Scientist: A proline sits between a glycine and a valine in a loop of our target, a bacterial antibiotic biosynthesis monooxygenase. Beside it lie helices and strands, and our binder is a nanobody.

Target: MLGREEEGILMFVVVAKIKAKAGKGDELAEVFKRLVDYVTENEADTLTYICSRSSKNPDEFVFFERYVNEKAFQDHTSSQQFIEMAAAMQGMVEGPVEMDTYQEIAGKF

Starting nanobody: QVQLQESGGGLVQPGGSLRLSCAASGRISIKSTMGWFRQAPGKGREFVASIQWYGWWMDYTDSVKGRFTISRDNAKNTMYLQMNNLKPEDTATYYCARGDSSEVGRDESEYDHWGQGTQVTVSS

This is the structural model for those sequences.
């Protein structure tokens, strides 16, 4: 008998910062838009997935991500689409994603 | 504490393929970088490839680009190295390693856990 999944009111949060190689910002932004579209259509447990571009440096991006739990984040990063997008953007990124994780404590949605 | 075990090495002819696995027992943190290094007889250990465990970044030494592919299966706690078009100069003991930071690069001193190694021999 399947147990009931706990519906979290307070979510697992990831903030990820990515820098494009100089001059690759527009190309990378298009890849990110496709990734956001995929997540929007396919990942029910990814509740928020916002890609933002720095107003001061067009080669810098940040993702704000909310997941029902850490496993949902792990599933997101393990998906075939994520892996394919990661491979596609290798020539466009300057280095590793700088990410930190947080436990949500309050918010307006 | 993480423990790493390589497998999948062997003897192969030039032009052949092998797939290495690195199984982890224990927790790999969200910020971890996992890597492959190799050491030929009489030489130092050199960087081959690395992958952010929960991120997008993959890195390869120039001599393996286009031939080797690093990948991960986080649910199985396992990293892989697909090695295609193998050459005699790829002969080495291959080690997997973990660095507990996203800023870990190609320097072996940045990695704090190591497997025991698996032998890859490429000869006709």
């Amino acid at each position: 008998m399947l147990g009931r999944e706990e519906e979290g009111i307070l979510m697992f949060v990831v903030v990820a910062k990515i820098k494009a190689k100089a001059g690759k910002g527009d190309e990378l932004a298009e890849v990110f838009k496709r990734l956001v579209d995929y997540v929007t259509e396919n990942e029910a447990d990814t509740l928020t997935y916002i890609c933002s571009r720095s107003s001061k440096n067009p080669d810098e991006f940040v993702f704000f991500e909310r997941y029902v739990n850490e496993k949902a984040f792990q599933d997101h990063t393990s998906s075939q689409q994520f892996i394919e997008m990661a491979a596609a953007m290798q020539g466009m990124v300057e280095g590793p994603v700088e990410m930190d994780t947080y436990q949500e404590i309050a918010g307006k949605f | 504490q993480v423990q790493l075990q390589e497998s999948g090495g062997g003897l192969v002819q030039p032009g052949g393929s092998l797939r290495l696995s690195c199984a982890a027992s224990g927790r790999i943190s969200i910020k971890s970088t996992m890597g492959w290094f190799r050491q030929a007889p009489g030489k130092g250990r050199e960087f081959v490839a690395s992958i952010q465990w929960y991120g997008w970044w993959m890195d390869y030494t120039d001599s393996v680009k286009g031939r080797f592919t690093i990948s991960r299966d986080n649910a199985k706690n396992t990293m892989y190295l697909q090695m295609n078009n193998l050459k005699p100069e790829d002969t080495a003991t291959y080690y997997c390693a973990r660095g507990d930071s996203s800023e870990v690069g190609r320097d072996e001193s940045e990695y704090d856990h190591w497997g025991q190694g698996t032998q890859v021999t490429v000869s006709s």

Numbering runs sequentially along each chain, without an antibody scheme. What are we judging by?

Colleague: Every structure and binding outcome here is computed, with nothing measured. Initially, the nanobody's CDR2 lies against that loop, around target Pro96, and the nearby helices, while CDR1 reaches target Phe73. Each trial builds on the best design so far and is compared with it.

Scientist: The first trial is p.Tyr54Ser/p.Trp56Ala/p.Trp57Tyr, in CDR2. What happens?

Colleague: Predicted affinity increases. Tyr54 hydrogen-bonded to target Gln74, whereas Ser54 touches target Met99. Trp56 filled a hydrophobic pocket including target Phe32, Phe63 and Phe82, while Ala56 meets just target Val97. Tyr57 keeps an aromatic ring against target Val93, Gly95 and Pro96. The lost packing doesn't explain the gain, though a slimmer loop may seat more easily. All three mutations carry forward.

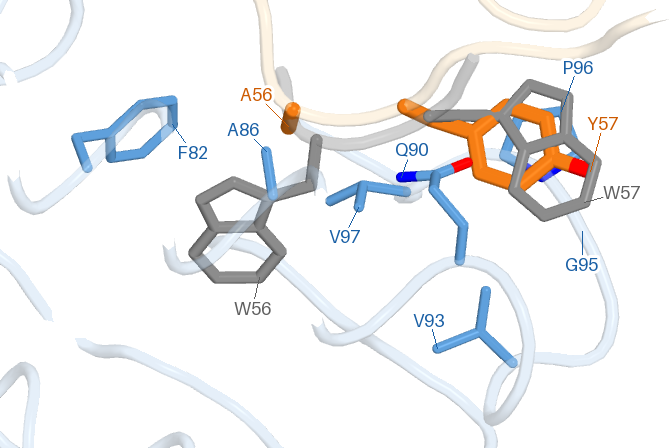
Binder p.Trp56Ala/p.Trp57Tyr near target Phe82, Pro96 and Val97, with old side chains gray, new ones orange and target residues blue. Dashes in these pictures mark polar contacts in a single prediction; the description keeps to bonds found in a majority of the models.

Scientist: What about p.Lys31Gly/p.Gly55Arg/p.Glu103Asp, spanning all three CDRs?

Colleague: Predicted affinity decreases. Gly31 gives up the lysine's salt bridge to target Asp100, and Asp103 sits away from target Glu98, whose charge opposed Glu103. Arg55 pairs with target Glu65 and packs against Phe82, Val97 and Met99. Placing a charge among those hydrophobic residues may cost more than the pairing returns.

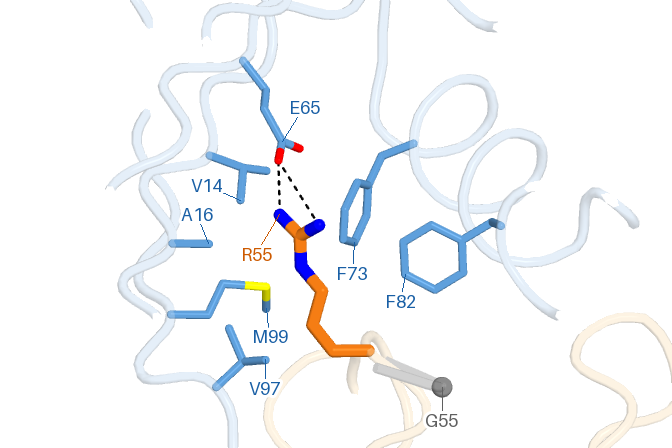
Binder p.Gly55Arg with target Glu65, Phe82, Val97 and Met99.

Scientist: And p.Lys31Asp/p.Gln52Pro?

Colleague: Predicted affinity decreases sharply, and no reliable binding pose emerges. Asp31 would put a negative charge near target Asp100. Gln52 hydrogen-bonded to the backbone of target Val97, which proline, lacking a donor, could not do. Either might be responsible.

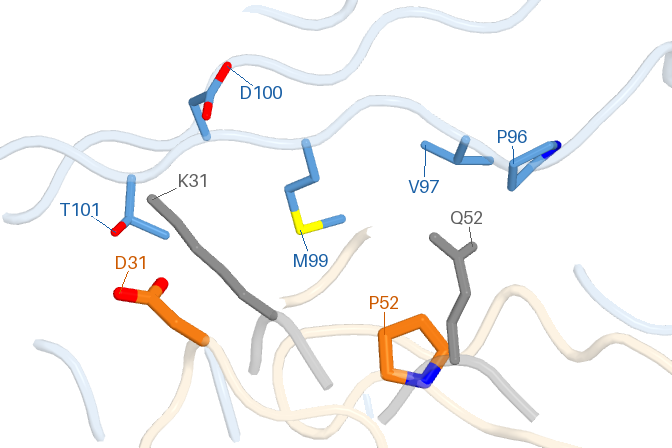
Binder p.Lys31Asp/p.Gln52Pro with target Pro96, Val97 and Asp100.

Scientist: How does p.Gln52Ile/p.Gly55Lys/p.Tyr57Gln fare?

Colleague: There is a large decrease in predicted affinity, with the nanobody's placement uncertain. Isoleucine lacks Gln52's polar tip, Gln57 lacks the ring that covered target Pro96, and Lys55 would bring charge near target Phe82.

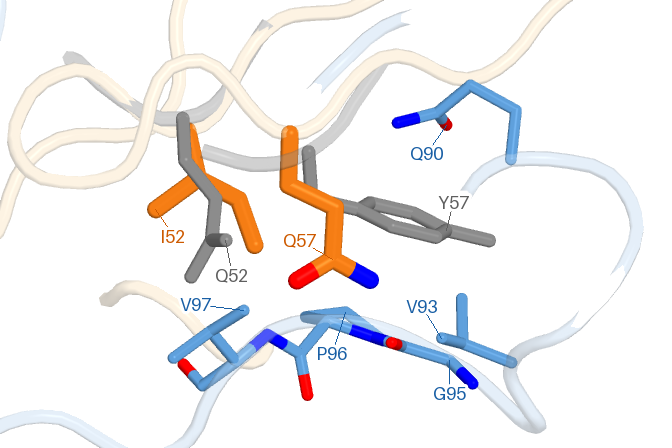
Binder p.Gln52Ile/p.Tyr57Gln, overlaid on the earlier pose, with target Gly95, Pro96 and Val97.

Scientist: Next comes p.Ser54Asn/p.Tyr57Ser.

Colleague: Again predicted affinity decreases steeply, without a dependable pose. Asn54 is larger than the serine that touched target Met99, and Ser57 is probably too short to span target Val93 through Pro96. Aromatic rings stack well on proline, an interaction serine cannot offer.

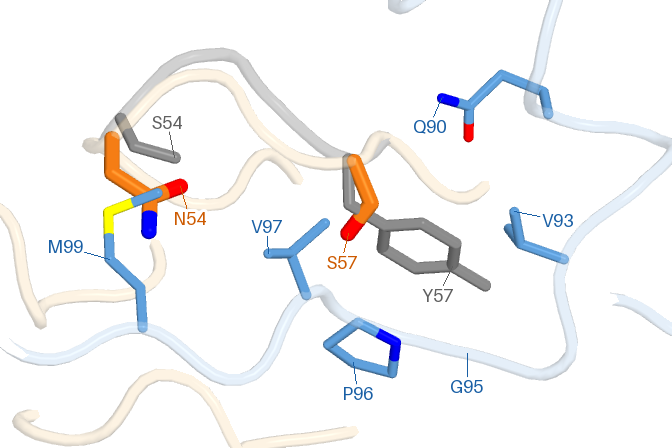
Binder p.Ser54Asn/p.Tyr57Ser, superposed on the earlier pose, with target Val93, Pro96 and Met99.

Scientist: What does p.Ser54Asp/p.Ala56Gly/p.Ser102Glu do?

Colleague: Predicted affinity decreases greatly, and the complex has no trustworthy arrangement. Gly56 drops the methyl group that met target Val97. Ser54 touched target Met99 and CDR3's Ser102 skimmed target Pro96, so the new acids might be repelled by the neighboring Glu98 and Asp100.

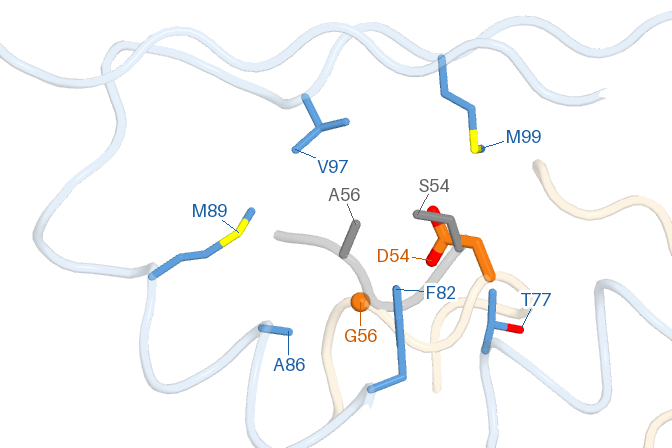
Binder p.Ser54Asp/p.Ala56Gly with target Phe82, Val97 and Met99.

Scientist: And p.Ala56Leu/p.Glu103Asp?

Colleague: The result is a decrease in predicted affinity. Leu56 keeps target Val97, adds Phe82 and Met89, and makes a backbone hydrogen bond to Gln90. Asp103 has no consistent partner, and framework Asn74 loses its hydrogen bond to target Gln74. Extra hydrophobic packing evidently guarantees nothing, though neither mutation is isolated.

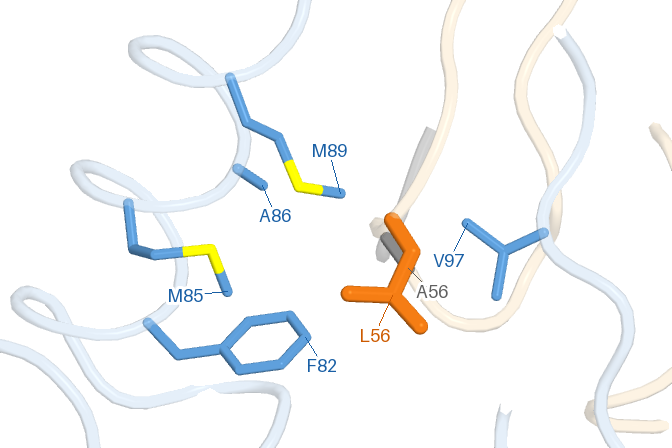
Binder p.Ala56Leu with target Phe82, Met89 and Val97.

Scientist: What about p.Gly55Ala/p.Val104Ala?

Colleague: Here predicted affinity increases. Gly55 only grazed target Phe82 and Ala86, while Ala55 takes over from Ala56 in packing against target Val97. Binder Ile30 gains target Phe12 and Ser54 gains target Phe73, although Lys31 loses its salt bridge. Alanine may steady CDR2 while filling a small gap. CDR3 position 104 has no lasting contact either way, but could matter indirectly. Both mutations join the best design so far.

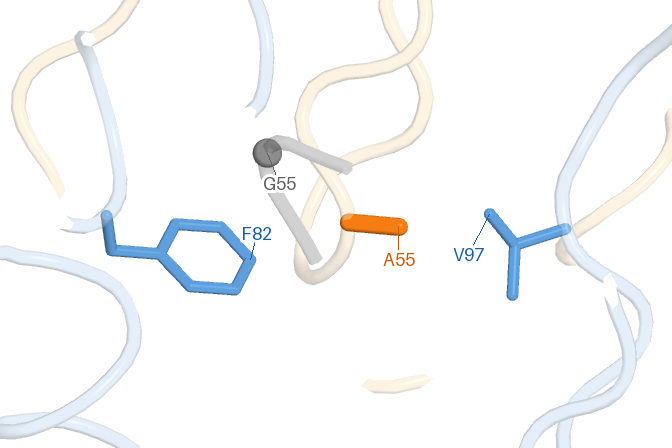
Binder p.Gly55Ala with target Phe82 and Val97.

Scientist: How about p.Ile30Arg/p.Glu103Phe?

Colleague: Predicted affinity decreases markedly, leaving no convincing pose. Ile30 nestled among target Phe12, Glu70, Phe73 and Thr101, a partly aromatic patch that may suit a compact hydrocarbon better than arginine. Glu103 lay against target Pro96 and Glu98, and phenylalanine's effect there cannot be separated out.

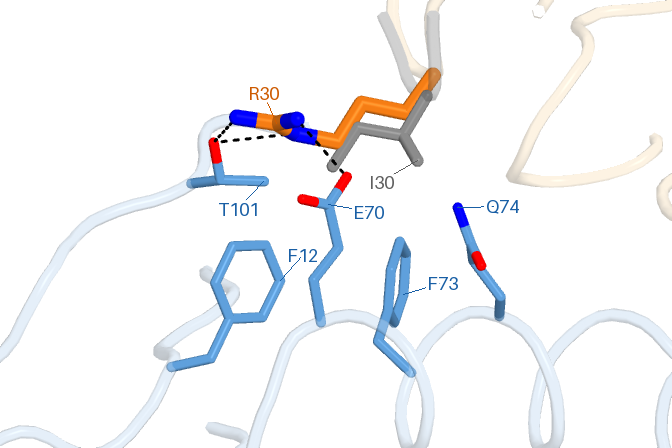
Binder p.Ile30Arg with target Phe12, Glu70, Phe73 and Thr101.

Scientist: Then p.Ala55Gly/p.Tyr57Arg?

Colleague: A steep decrease in predicted affinity follows, and the docking is unresolved. Gly55 removes the methyl that met target Val97, but earlier designs docked with that glycine. I therefore suspect Arg57, which substitutes a flexible, charged chain for the ring on target Pro96.

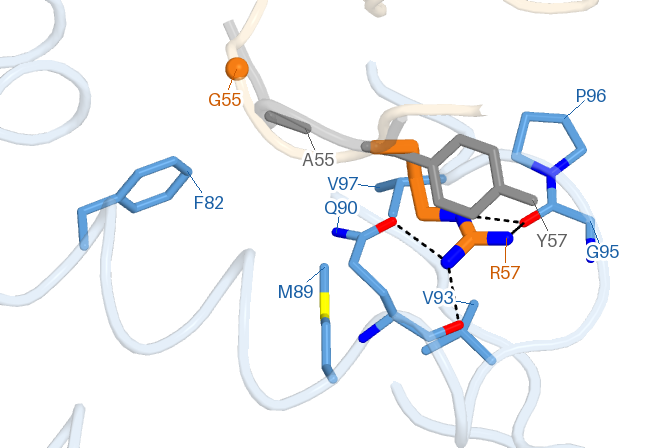
Binder p.Ala55Gly/p.Tyr57Arg with target Val93, Pro96 and Val97.

Scientist: What comes of p.Ser54Arg/p.Ser102Arg/p.Glu103Asn?

Colleague: Predicted affinity decreases substantially. Arg54 leaves target Met99 to hydrogen-bond with Gln74, Thr77 and Ser78. Arg102 forms a salt bridge with target Asp100, where serine had none, and Asn103 only brushes target Pro96. Meanwhile, binder Ile30 loses target Phe12, and binder Met58 loses its backbone hydrogen bond to target Gln90. The long arginines may gain their polar contacts by displacing the rest of the interface.

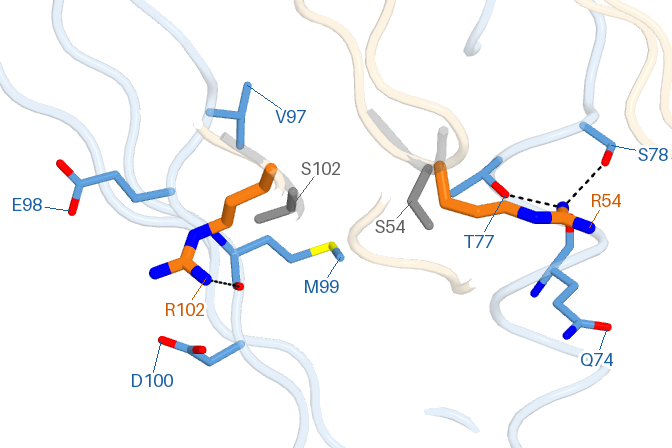
Binder p.Ser54Arg/p.Ser102Arg with target Gln74, Thr77, Ser78 and Asp100.

Scientist: And p.Gln52Leu/p.Tyr57Ala/p.Ser102Glu?

Colleague: Predicted affinity decreases heavily, with no credible pose to inspect. Leu52 cannot make glutamine's hydrogen bond to target Val97, Ala57 would leave target Pro96 less covered, and Glu102 adds acid near an acidic strand. Any of these could contribute.

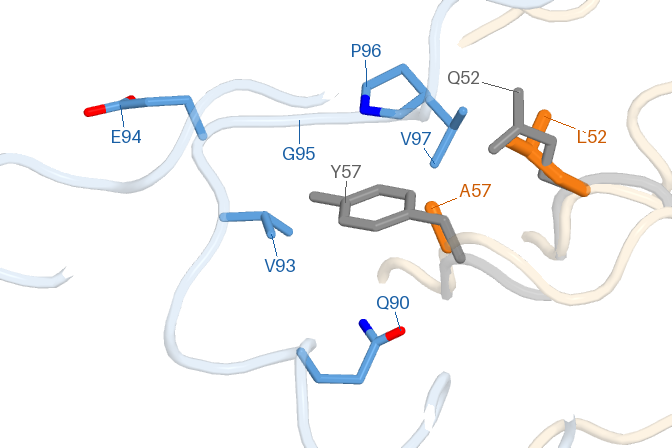
Binder p.Gln52Leu/p.Tyr57Ala, placed on the earlier pose, with target Val93, Pro96 and Val97.

Scientist: What about p.Arg27Ile/p.Glu103Tyr?

Colleague: Predicted affinity is essentially unchanged. In CDR1, Ile27 forfeits arginine's salt bridge to target Glu70. Tyr103 still packs against target Pro96 and Glu98, and adds a hydrogen bond to the backbone of Met99. These effects may cancel, or both may be minor. The best design so far stays.

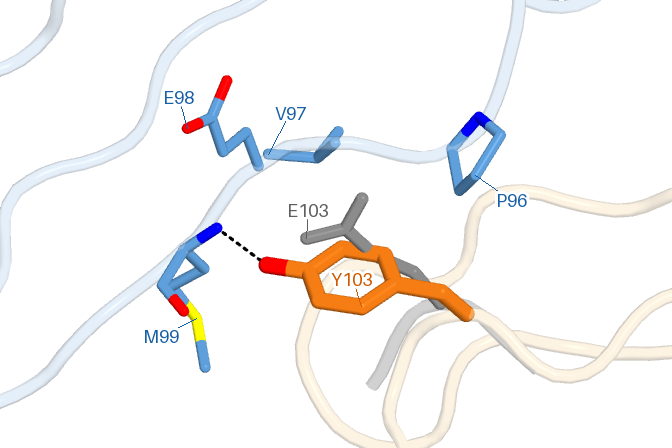
Binder p.Glu103Tyr with target Pro96, Glu98 and Met99.

Scientist: Now p.Ile30Phe/p.Ala55Pro/p.Tyr57Arg?

Colleague: The decrease in predicted affinity is large, and no pose is well supported. Phe30 might crowd target Phe12 and Phe73, Pro55 could distort the turn beside target Val97, and Arg57 again removes the aromatic cover from the target's loop.

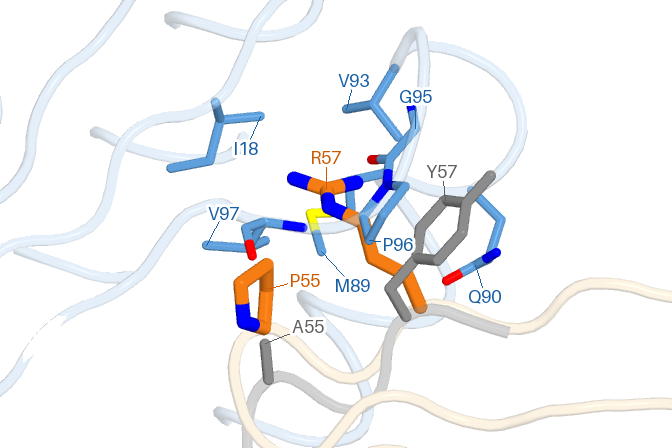
Binder p.Ala55Pro/p.Tyr57Arg, overlaid on the earlier pose, with target Val93, Pro96 and Val97.

Scientist: How does p.Ile30Leu/p.Tyr57His compare?

Colleague: Predicted affinity decreases. Leu30 retains target Phe12, Glu70 and Phe73 but misses Thr101. His57 packs on target Gly95 and Pro96 and hydrogen-bonds to Gly95's backbone, yet no longer reaches Val93. Binder Lys31 regains its salt bridge, while binder Glu103 approaches the like-charged target Glu98. Even these similar side chains seem to cover their patches less fully.

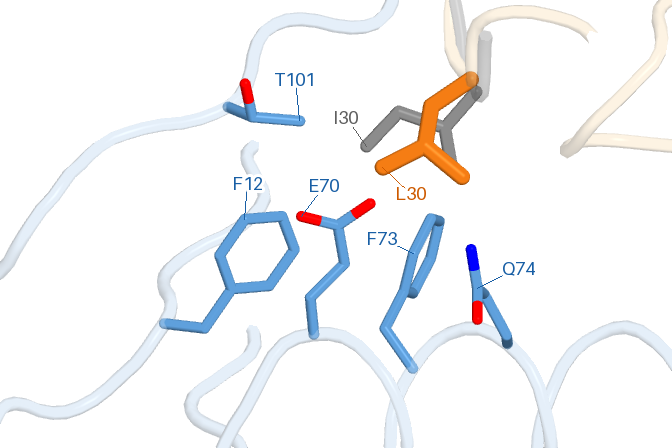
Binder p.Ile30Leu with target Phe12, Phe73 and Thr101.

Scientist: And p.Ile30Ser/p.Ala56Trp/p.Tyr57Trp?

Colleague: Predicted affinity decreases by a wide margin. Ser30 scarcely reaches the patch isoleucine filled. Trp56 enters the pocket at target Phe63 and Phe82, and Trp57 keeps tyrosine's partners. However, binder Ser54 loses target Phe73 and binder Ala55 loses target Val97. Perhaps the bulk shifts CDR2 while CDR1 loses its grip.

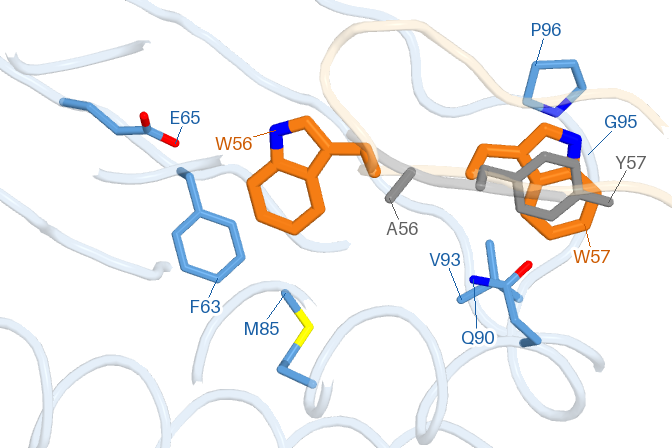
Binder p.Ala56Trp/p.Tyr57Trp with target Phe63, Met85 and Pro96.

Scientist: What happens with p.Ser54Asp/p.Tyr57Asp/p.Ser102Asp?

Colleague: Predicted affinity decreases strongly, and the binding geometry is uncertain. The original residues lay by target Phe73, Met99 and Pro96. Aspartates would be costly to bury against those nonpolar surfaces, and the target's nearby acids probably repel them.

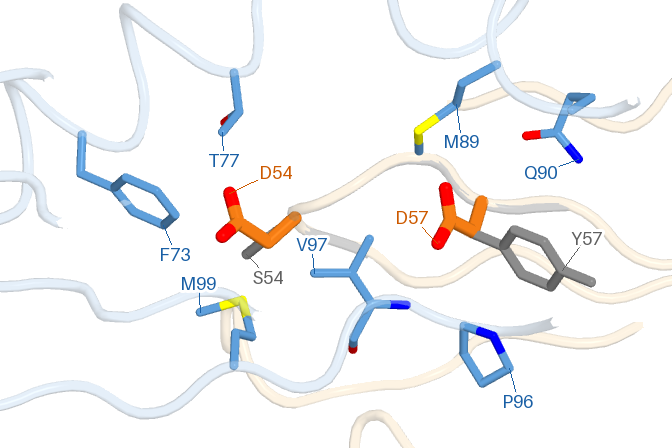
Binder p.Ser54Asp/p.Tyr57Asp, superposed on the earlier pose, with target Phe73, Pro96 and Met99.

Scientist: Which design comes out best overall?

Colleague: The one carrying p.Tyr54Ser/p.Gly55Ala/p.Trp56Ala/p.Trp57Tyr/p.Val104Ala. Its predicted affinity is far above the starting design's, although the modelled interface is only moderately certain.

Final nanobody: QVQLQESGGGLVQPGGSLRLSCAASGRISIKSTMGWFRQAPGKGREFVASIQWSAAYMDYTDSVKGRFTISRDNAKNTMYLQMNNLKPEDTATYYCARGDSSEAGRDESEYDHWGQGTQVTVSS

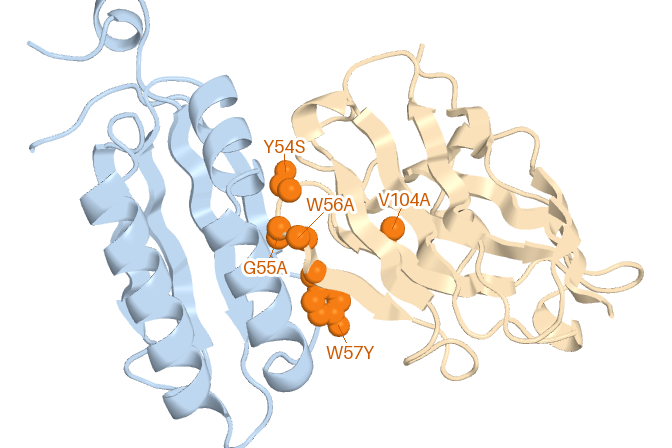
The final complex, with the target pale blue, the binder pale orange and side chains that differ from the start as orange spheres.

Scientist: So what does this target want from a binder?

Colleague: The predictions favor a branched hydrophobic Ile30 against target Phe12 and Phe73, Gln52 hydrogen-bonding to the backbone of target Val97, and an aromatic Tyr57 across target Val93, Gly95 and Pro96. Between the last two, they favor small side chains: Ser54, Ala55 and Ala56. Binder Met58 adds a backbone hydrogen bond to target Gln90, and framework Arg72 and Asn74 bond to the helix at target Thr77. Positions 27 and 103 look more negotiable.

Because mutations came in groups, these individual preferences are inferences. The predictions argue against bulk or charge at 54 through 56, losing the ring at 57, and adding acids near target Glu98 and Asp100. They give little reason to pursue a new salt bridge or a filled pocket at the expense of the existing fit.